The target is the acyl-coenzyme A thioesterase THEM4 from the Terrabacteria group.

Target sequence: MRDASRCFVCGRDNPIGLKLRFAPEGEGVRAEFTPGDLHVGYEGLVHGGILAALIDDALANIWFTKGMEAVTAKIEVRFRKEVRPGQRLIVTAMPTGSKGGMATARAEVARADGVVVAEGTGLLAVKNDQSGG

Starting nanobody, numbered sequentially rather than by an antibody scheme: QVQLVESGGGLVQAGGSLRLSCAASESLSNLLVMGWFRQAPGPEREFVATIRMKNGKAYYRNSVKGRFTISRDNAKNTVYLQMNNMKPEDTAVYYCAALPLSKDYGYGYYWYWGQGTQVTVSS

Here is the predicted structure of the unmutated complex.
């Protein structure tokens, strides 16, 4: 399994990283994140790319928290509500199925009050019978 | 910081069995996941088996399903890997690994590792 200690989203050693801590929850994962003033796009609004990065990393963490490496092949994100710095976010993801050697999964970003601000789906290559190392 | 100590490695004939043990330096209830990875000659450690501490759910590499069983003994802070019907391709250094519960540790790609124990399967 490749080292991700400097991952932009969940890497503990990335100086500009978001430092999310995904924990297993059911068959999926959950993390919290409060964006700051350096995560904005338009003034006072969190950049959509930040939300997309949260979703992408949450999808992969479904497998990484099981010890499996997963690589995103495709991601689709829908933005529903604006987010401002200081608003605490709950990031969740769960698997939705598999097809061939590929897994499907879904993720959501919600405010602490339960309002979904972004959601996404992904197709991931999960390594589970690779020979050699 | 959690410390992990593996034992039980050695030489075994093809078709034989071996049991690995991994003692953790703290209660297993302080960990989210424990398990086993292995490294043959090459750059990457490959997933073998993991177990979630909260509910005991286990996950296996497809090539070891039905042959290997991961289990735990909470009283001894120890996780086991029972390896049956072993094959030459199971030859590797086996590493115990843990994903801690503490918020001060990274998740996902930030596993803590033991020193490794050699397992060799002769044909």
């Amino acid at each position: 399994m490749r080292d991700a200690s400097r991952c932009f989203v969940c890497g503990r050693d990335n100086p500009i990283g978001l430092k999310l801590r995904f924990a297993p929850e059911g068959e999926g994962v959950r993390a919290e994140f409060t964006p700051g003033d350096l995560h904005v796009g338009y003034e006072g609004l969190v950049h959509g790319g930040i939300l997309a990065a949260l979703i992408d990393d949450a999808l992969a963490n479904i497998w990484f928290t099981k010890g499996m490496e997963a690589v995103t092949a495709k991601i689709e994100v829908r933005f529903r509500k604006e987010v401002r710095p200081g608003q605490r976010l709950i990031v969740t993801a769960m698997p939705t199925g598999s097809k061939g050697g590929m897994a499907t999964a879904r993720a959501e970003v919600a405010r602490a009050d339960g309002v979904v601000v972004a959601e996404g789906t992904g197709l991931l290559a999960v390594k589970n019978d690779q020979s050699g190392g | 910081q959690v410390q992990l100590v593996e034992s039980g490695g050695g030489l075994v004939q093809a078709g034989g069995s071996l049991r690995l043990s991994c003692a953790a330096s703290e209660s297993l209830s302080n960990l989210l996941v424990m398990g086993w990875f292995r490294q043959a000659p090459g750059p990457e450690r490959e997933f073998v088996a993991t177990i979630r501490m909260k509910n005991g759910k286990a996950y296996y590499r497809n090539s070891v399903k039905g042959r290997f069983t991961i289990s735990r003994d909470n009283a001894k802070n120890t996780v086991y890997l029972q390896m049956n019907n072993m094959k030459p391709e199971d030859t590797a250094v086996y590493y115990c690994a843990a994903l801690p519960l503490s918020k001060d540790y990274g998740y996902g790609y930030y596993w803590y590792w033991g020193q490794g124990t050699q397992v060799t399967v002769s044909s």

Every structure and outcome described here is a computed prediction, and none comes from a binding experiment.

The first design makes the mutation Y110E in the nanobody's CDR3, and computed binding goes down sharply. In the parent, here the starting nanobody, Y110 lies against target R12. Glutamate might be expected to pair with that arginine, but the mutant cannot be placed reliably on the target. This suggests that the broad aromatic surface is worth more here than an opposite charge.

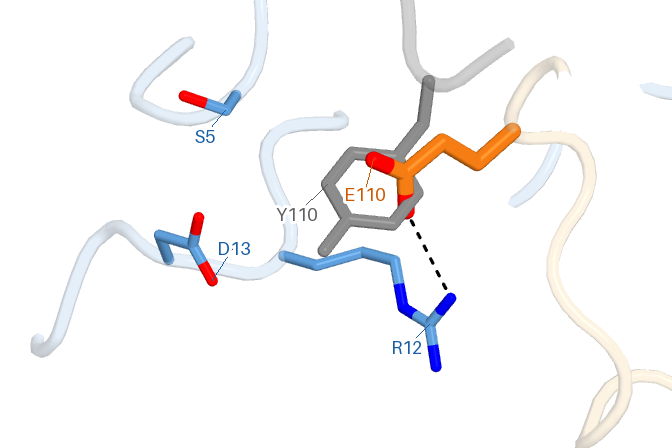
Y110E, with the old side chain in gray, the new one in orange, and target S5, R12 and D13 in blue. These views use one predicted model apiece and draw its polar contacts as dashes; the text follows the consensus of the predictions, so the two can differ.

T50Q, in CDR2, has a strongly negative predicted effect. The parent's T50 rests against target K66 and hydrogen bonds to its backbone, whereas the mutant has no dependable binding mode. Glutamine can also form hydrogen bonds, but it is probably too long for a position so close to the target's main chain.

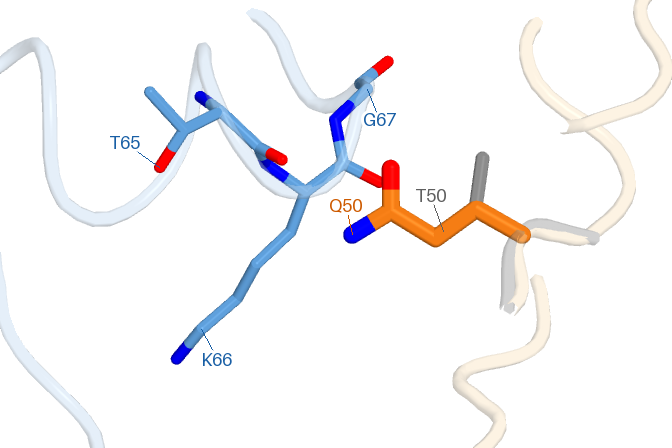
T50Q overlaid on the parent's pose, with target T65, K66 and G67.

With L99I in CDR3, the modelled interface deteriorates severely. L99 contacts target T65, and with isoleucine the placement of the nanobody becomes uncertain. The two side chains are equal in size and similarly hydrophobic, so shape is the likely cause: isoleucine branches nearer the backbone, which may disturb the packing or the loop.

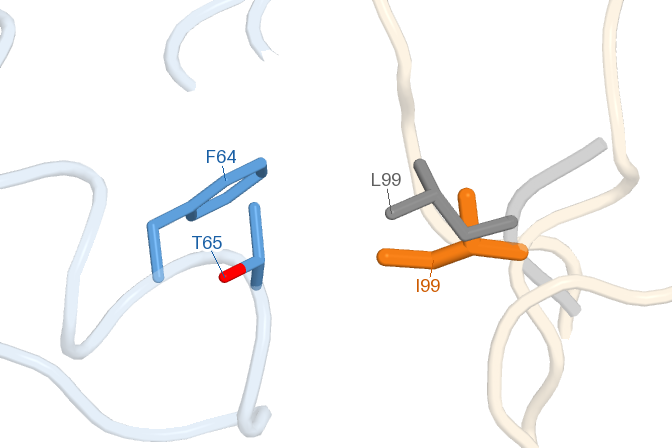
L99I beside target F64 and T65.

Y109H, also in CDR3, leaves computed binding about the same. Histidine sits against target C10 and F64 as tyrosine does, although binder N62 loses a hydrogen bond to target N128. The smaller ring seems an adequate substitute, but it brings no advantage and is not kept.

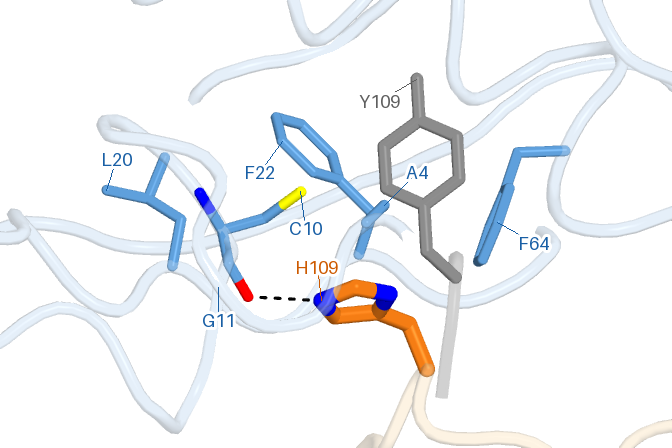
Y109H among target residues including C10, F22 and F64.

The CDR3 mutation W111Y gives a design that greatly underperforms the parent in silico. W111 contacts target M1 and T65, and no convincing complex emerges with tyrosine. Aromatic character alone appears insufficient, perhaps because it takes the larger indole ring to span these residues.

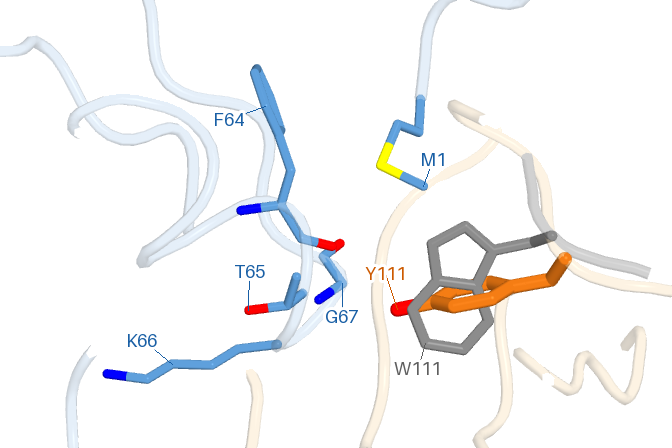
W111Y overlaid on the parent's pose, with target M1 and F64 through G67.

Y109Q returns to position 109 of CDR3, and computed binding goes up sharply. Glutamine keeps the contacts that tyrosine makes with target C10 and F64 and also reaches R21 and F22. Its side chain hydrogen bonds to target N61 and to the backbone of F22, while its own backbone pairs with that of C10. A flexible side chain ending in an amide, which both donates and accepts hydrogen bonds, probably satisfies polar groups that neither the tyrosine nor the histidine ring engages. This design becomes the parent.

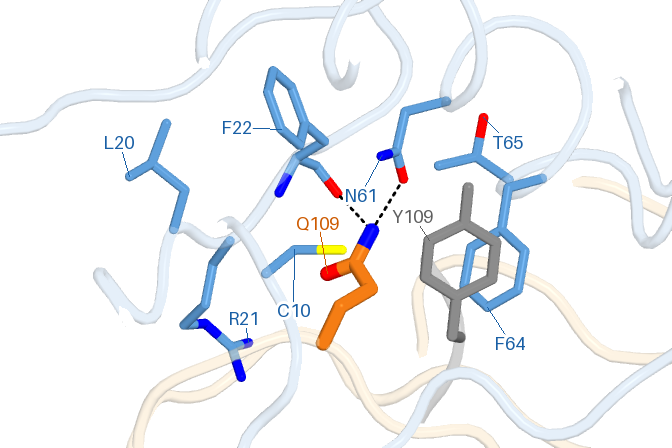
Y109Q among target residues including C10, R21, F22, N61 and F64.

At the neighbouring CDR3 position, G108P has a large negative predicted effect. In the new parent, the backbone of G108 hydrogen bonds to target R21 and to the main chain of K19. Proline makes neither bond and lies against target R12 instead. Binder P100 and Y60 also lose backbone hydrogen bonds to target R21 and N128, respectively, and binder L32 parts from target A23. Proline has no backbone NH and restricts the chain's angles, so it probably reshapes the loop.

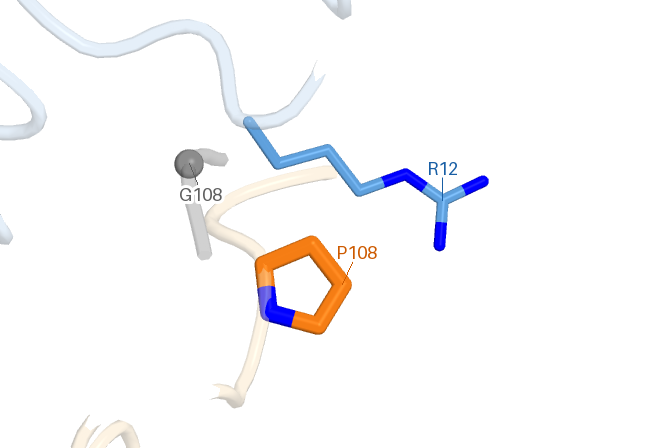
G108P with target R12.

The design carrying T50Y in CDR2 underperforms by a wide margin in silico. The parent's threonine hydrogen bonds to the backbone of target K66, but tyrosine yields no trustworthy arrangement of the two proteins. Taken with T50Q, this suggests that the site has little room for a larger side chain, whether flexible or aromatic.

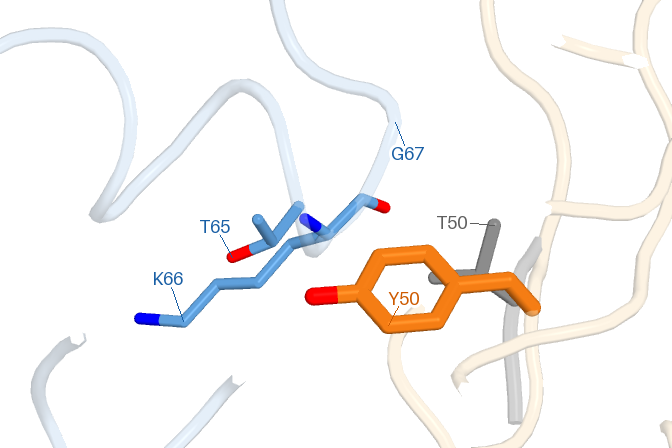
T50Y overlaid on the parent's pose, with target T65, K66 and G67.

G108F puts phenylalanine into CDR3, and the modelled interface deteriorates markedly. The new residue lies against target R21 and F22, but glycine's backbone hydrogen bonds are gone. Binder Q109 loses its bond to target C10 and its contact with F64, and binder P100 loses its bond to target R21. New contacts from binder Y59 to target E27 and from binder Y107 to target R21 do not compensate. Added bulk seems a poor exchange for a close backbone fit.

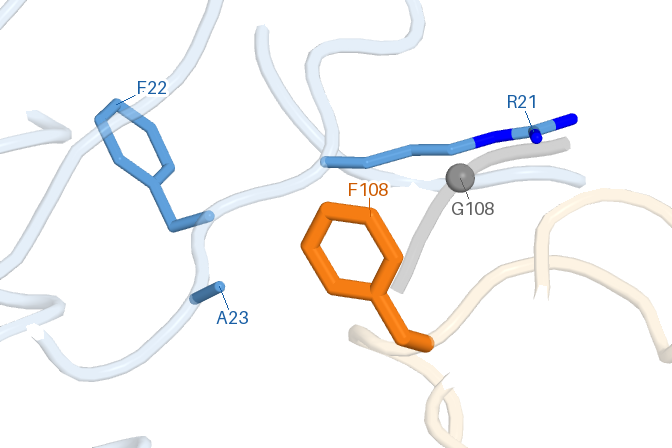
G108F beside target R21, F22 and A23.

With W111M in CDR3, computed binding goes down. In this parent, W111 covers target M1, F64, T65 and G67. The mutant docks differently, with methionine against target P24. As with W111Y, a reasonable inference is that the wide, rigid indole helps to hold the nanobody in position.

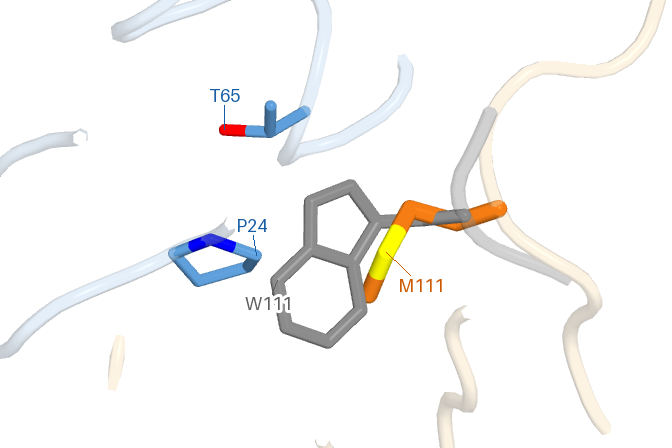
W111M with target P24 and T65.

The predicted effect of Y59N, in CDR2, is negative. Y59 contacts target K66 in the parent, and asparagine contacts both K66 and M68, so the contacts alone do not explain the decline. The tyrosine ring may simply offer a better surface for the long lysine side chain.

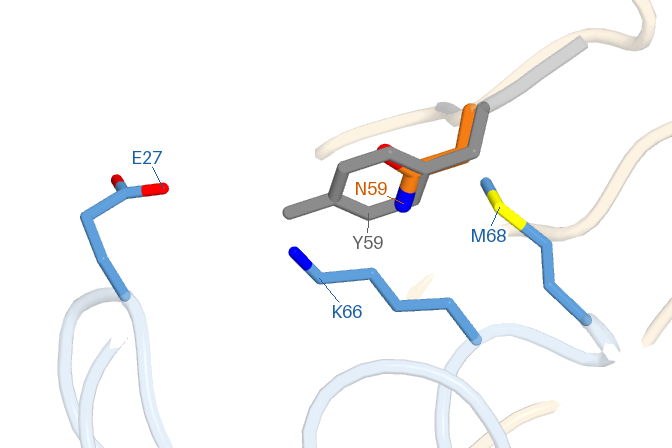
Y59N beside target E27, K66 and M68.

K103D reverses a charge in CDR3, and the design performs on a par with the parent in silico. Lysine and aspartate both only graze target R21, probably too loosely for the charge to matter. The mutation is not carried forward.

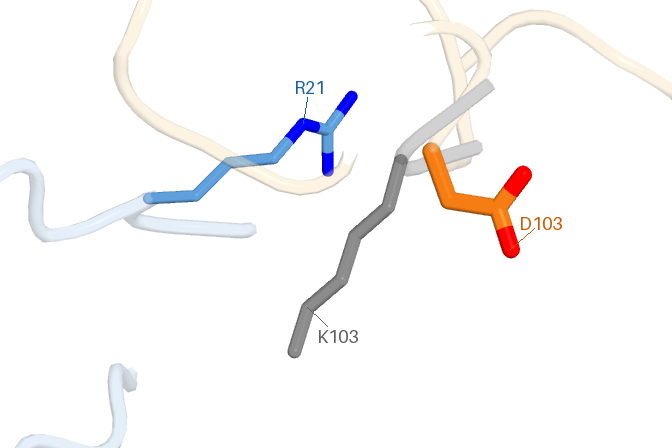
K103D with target R21.

R52Q removes a charge from CDR2, and the modelled interface improves. R52 rests on target P24 and hydrogen bonds to the backbone of G26, whereas glutamine keeps only the P24 contact. The gains lie elsewhere: binder Y59 hydrogen bonds to target E27, binder F47 meets target N128, and binder N62 bonds to the N128 backbone. The shorter, neutral side chain may let this face of the nanobody settle more favorably. This design, carrying Y109Q and R52Q, becomes the parent.

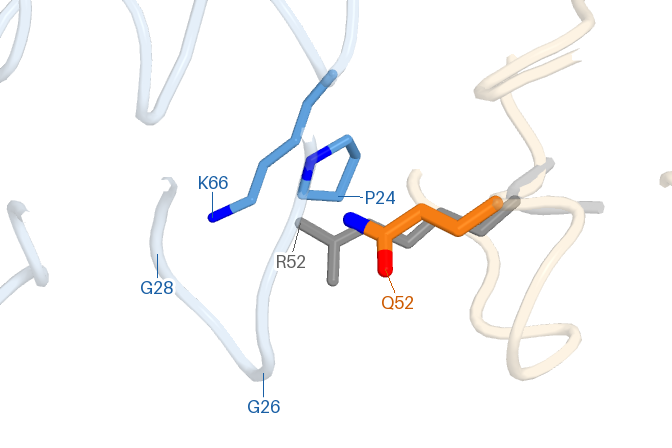
R52Q with target P24, G26, G28 and K66.

When the CDR3 mutation G108P is made in this parent, computed binding goes down. Proline touches target R21 but gives up glycine's main-chain hydrogen bond with target K19. Binder Q109 loses its backbone bond to target C10, and binder W111 and F47 lose contact with target T65 and N128, respectively. Every substitution tried at 108 removes the K19 bond, which supports the idea that the loop needs glycine to make it.

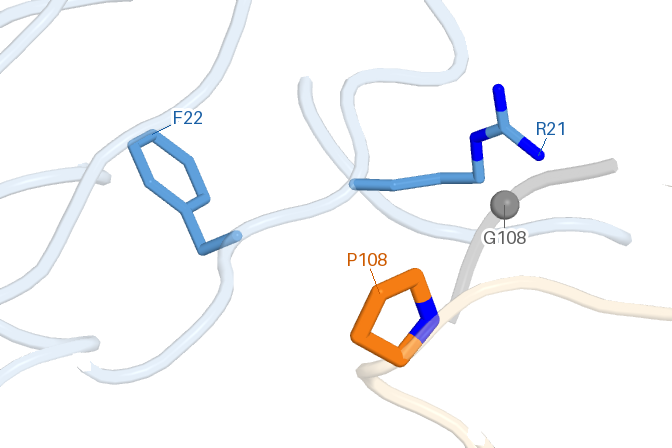
G108P with target R21 and F22.

K57R, in CDR2, has an essentially neutral predicted effect. Lysine only brushes target E27, while arginine lies against it and forms a salt bridge. Meanwhile, binder Q109 loses its packing against target F22. The changes may cancel, or a salt bridge at the rim may be worth little in competition with water. The parent is retained.

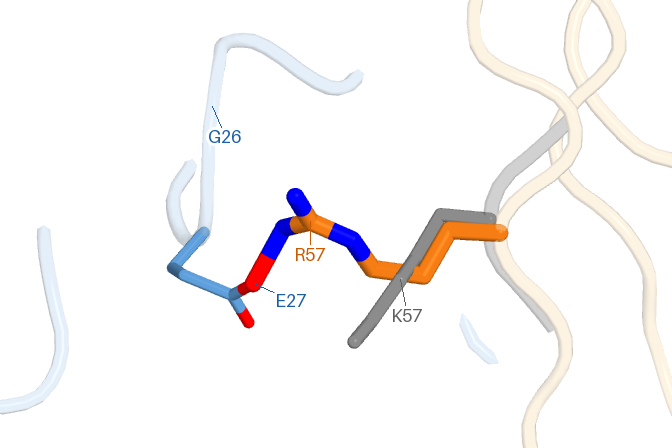
K57R beside target G26 and E27.

V33T adds a hydroxyl group to CDR1, and computed binding holds steady. Valine makes only glancing contact with target P24 and T65, whereas threonine hydrogen bonds to the T65 backbone and rests against target K66. Binder Q109 and W111 gain contacts too, but binder Y59 and N62 lose their hydrogen bonds to target E27 and the N128 backbone, and binder F47 leaves target G67. Gains and losses appear to balance, and the mutation is not kept.

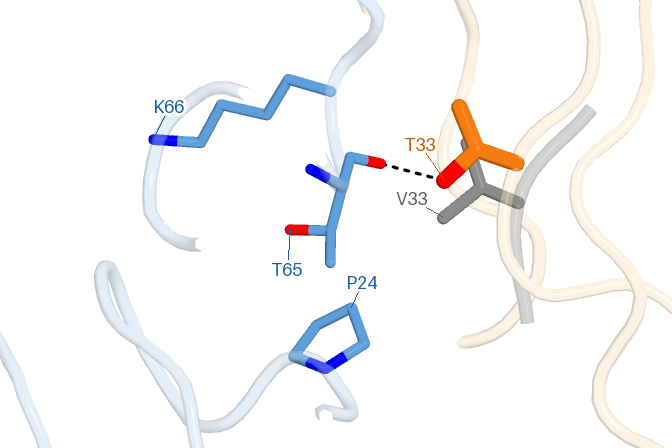
V33T with target P24, T65 and K66.

The design with L101K in CDR3 roughly matches the parent in silico. Neither side chain does more than skim target R21, and the loss of contact between binder F47 and target N128 has no evident cost. Position 101 appears peripheral, and the parent stays as it is.

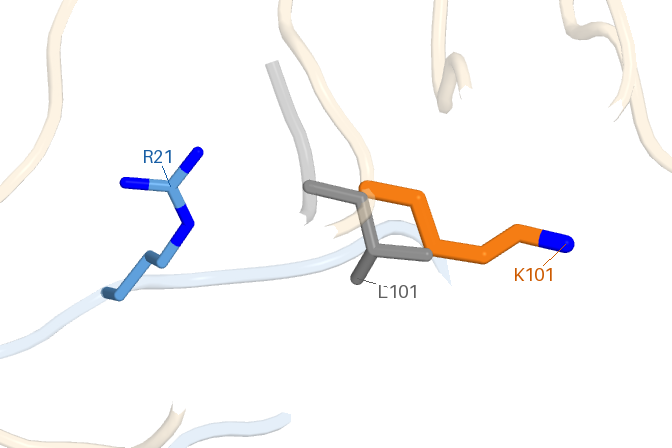
L101K with target R21.

The best design overall carries R52Q and Y109Q. It far outperforms the starting nanobody in silico, and its interface is predicted with confidence.

Final sequence: QVQLVESGGGLVQAGGSLRLSCAASESLSNLLVMGWFRQAPGPEREFVATIQMKNGKAYYRNSVKGRFTISRDNAKNTVYLQMNNMKPEDTAVYYCAALPLSKDYGYGQYWYWGQGTQVTVSS

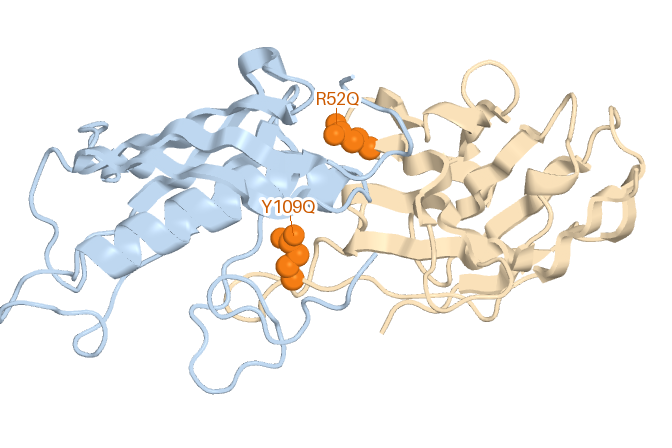
The final complex, with the target in pale blue, the nanobody in pale orange, and the side chains introduced by R52Q and Y109Q as orange spheres.

Against this target, the predictions favor a CDR3 that combines a close backbone fit with well-shaped side chains. Glycine at binder position 108 pairs with the main chain of target K19. Glutamine at 109, the source of the largest predicted gain, fits against target C10, F22 and F64 and hydrogen bonds to N61 and the backbones of C10 and F22. Nearby, the preferred residues are tyrosine at 110 against target R12, tryptophan at 111 across target M1, F64, T65 and G67, and leucine at 99 against target T65.

In CDR2, the predictions favor a small threonine at 50 beside target K66, a neutral glutamine over arginine at 52 on target P24, and tyrosine at 59 against target E27, K66 and M68. The remaining contacts are untested by mutation. Binder L32 covers target A23 and P24, framework residues F37, R45 and F47 meet the target patch of M1, G67 and M68, and framework E44 and Y60 through S63 make polar contacts with target K127 through D129.

The changes to avoid are proline or bulk at 108, larger residues at 50, smaller ones at 111, glutamate at 110, asparagine at 59 and even isoleucine at 99. The substitutions tried at the marginal positions 33, 57, 101 and 103 are tolerated, but they leave computed binding about where it is, even when they add a hydrogen bond or a salt bridge.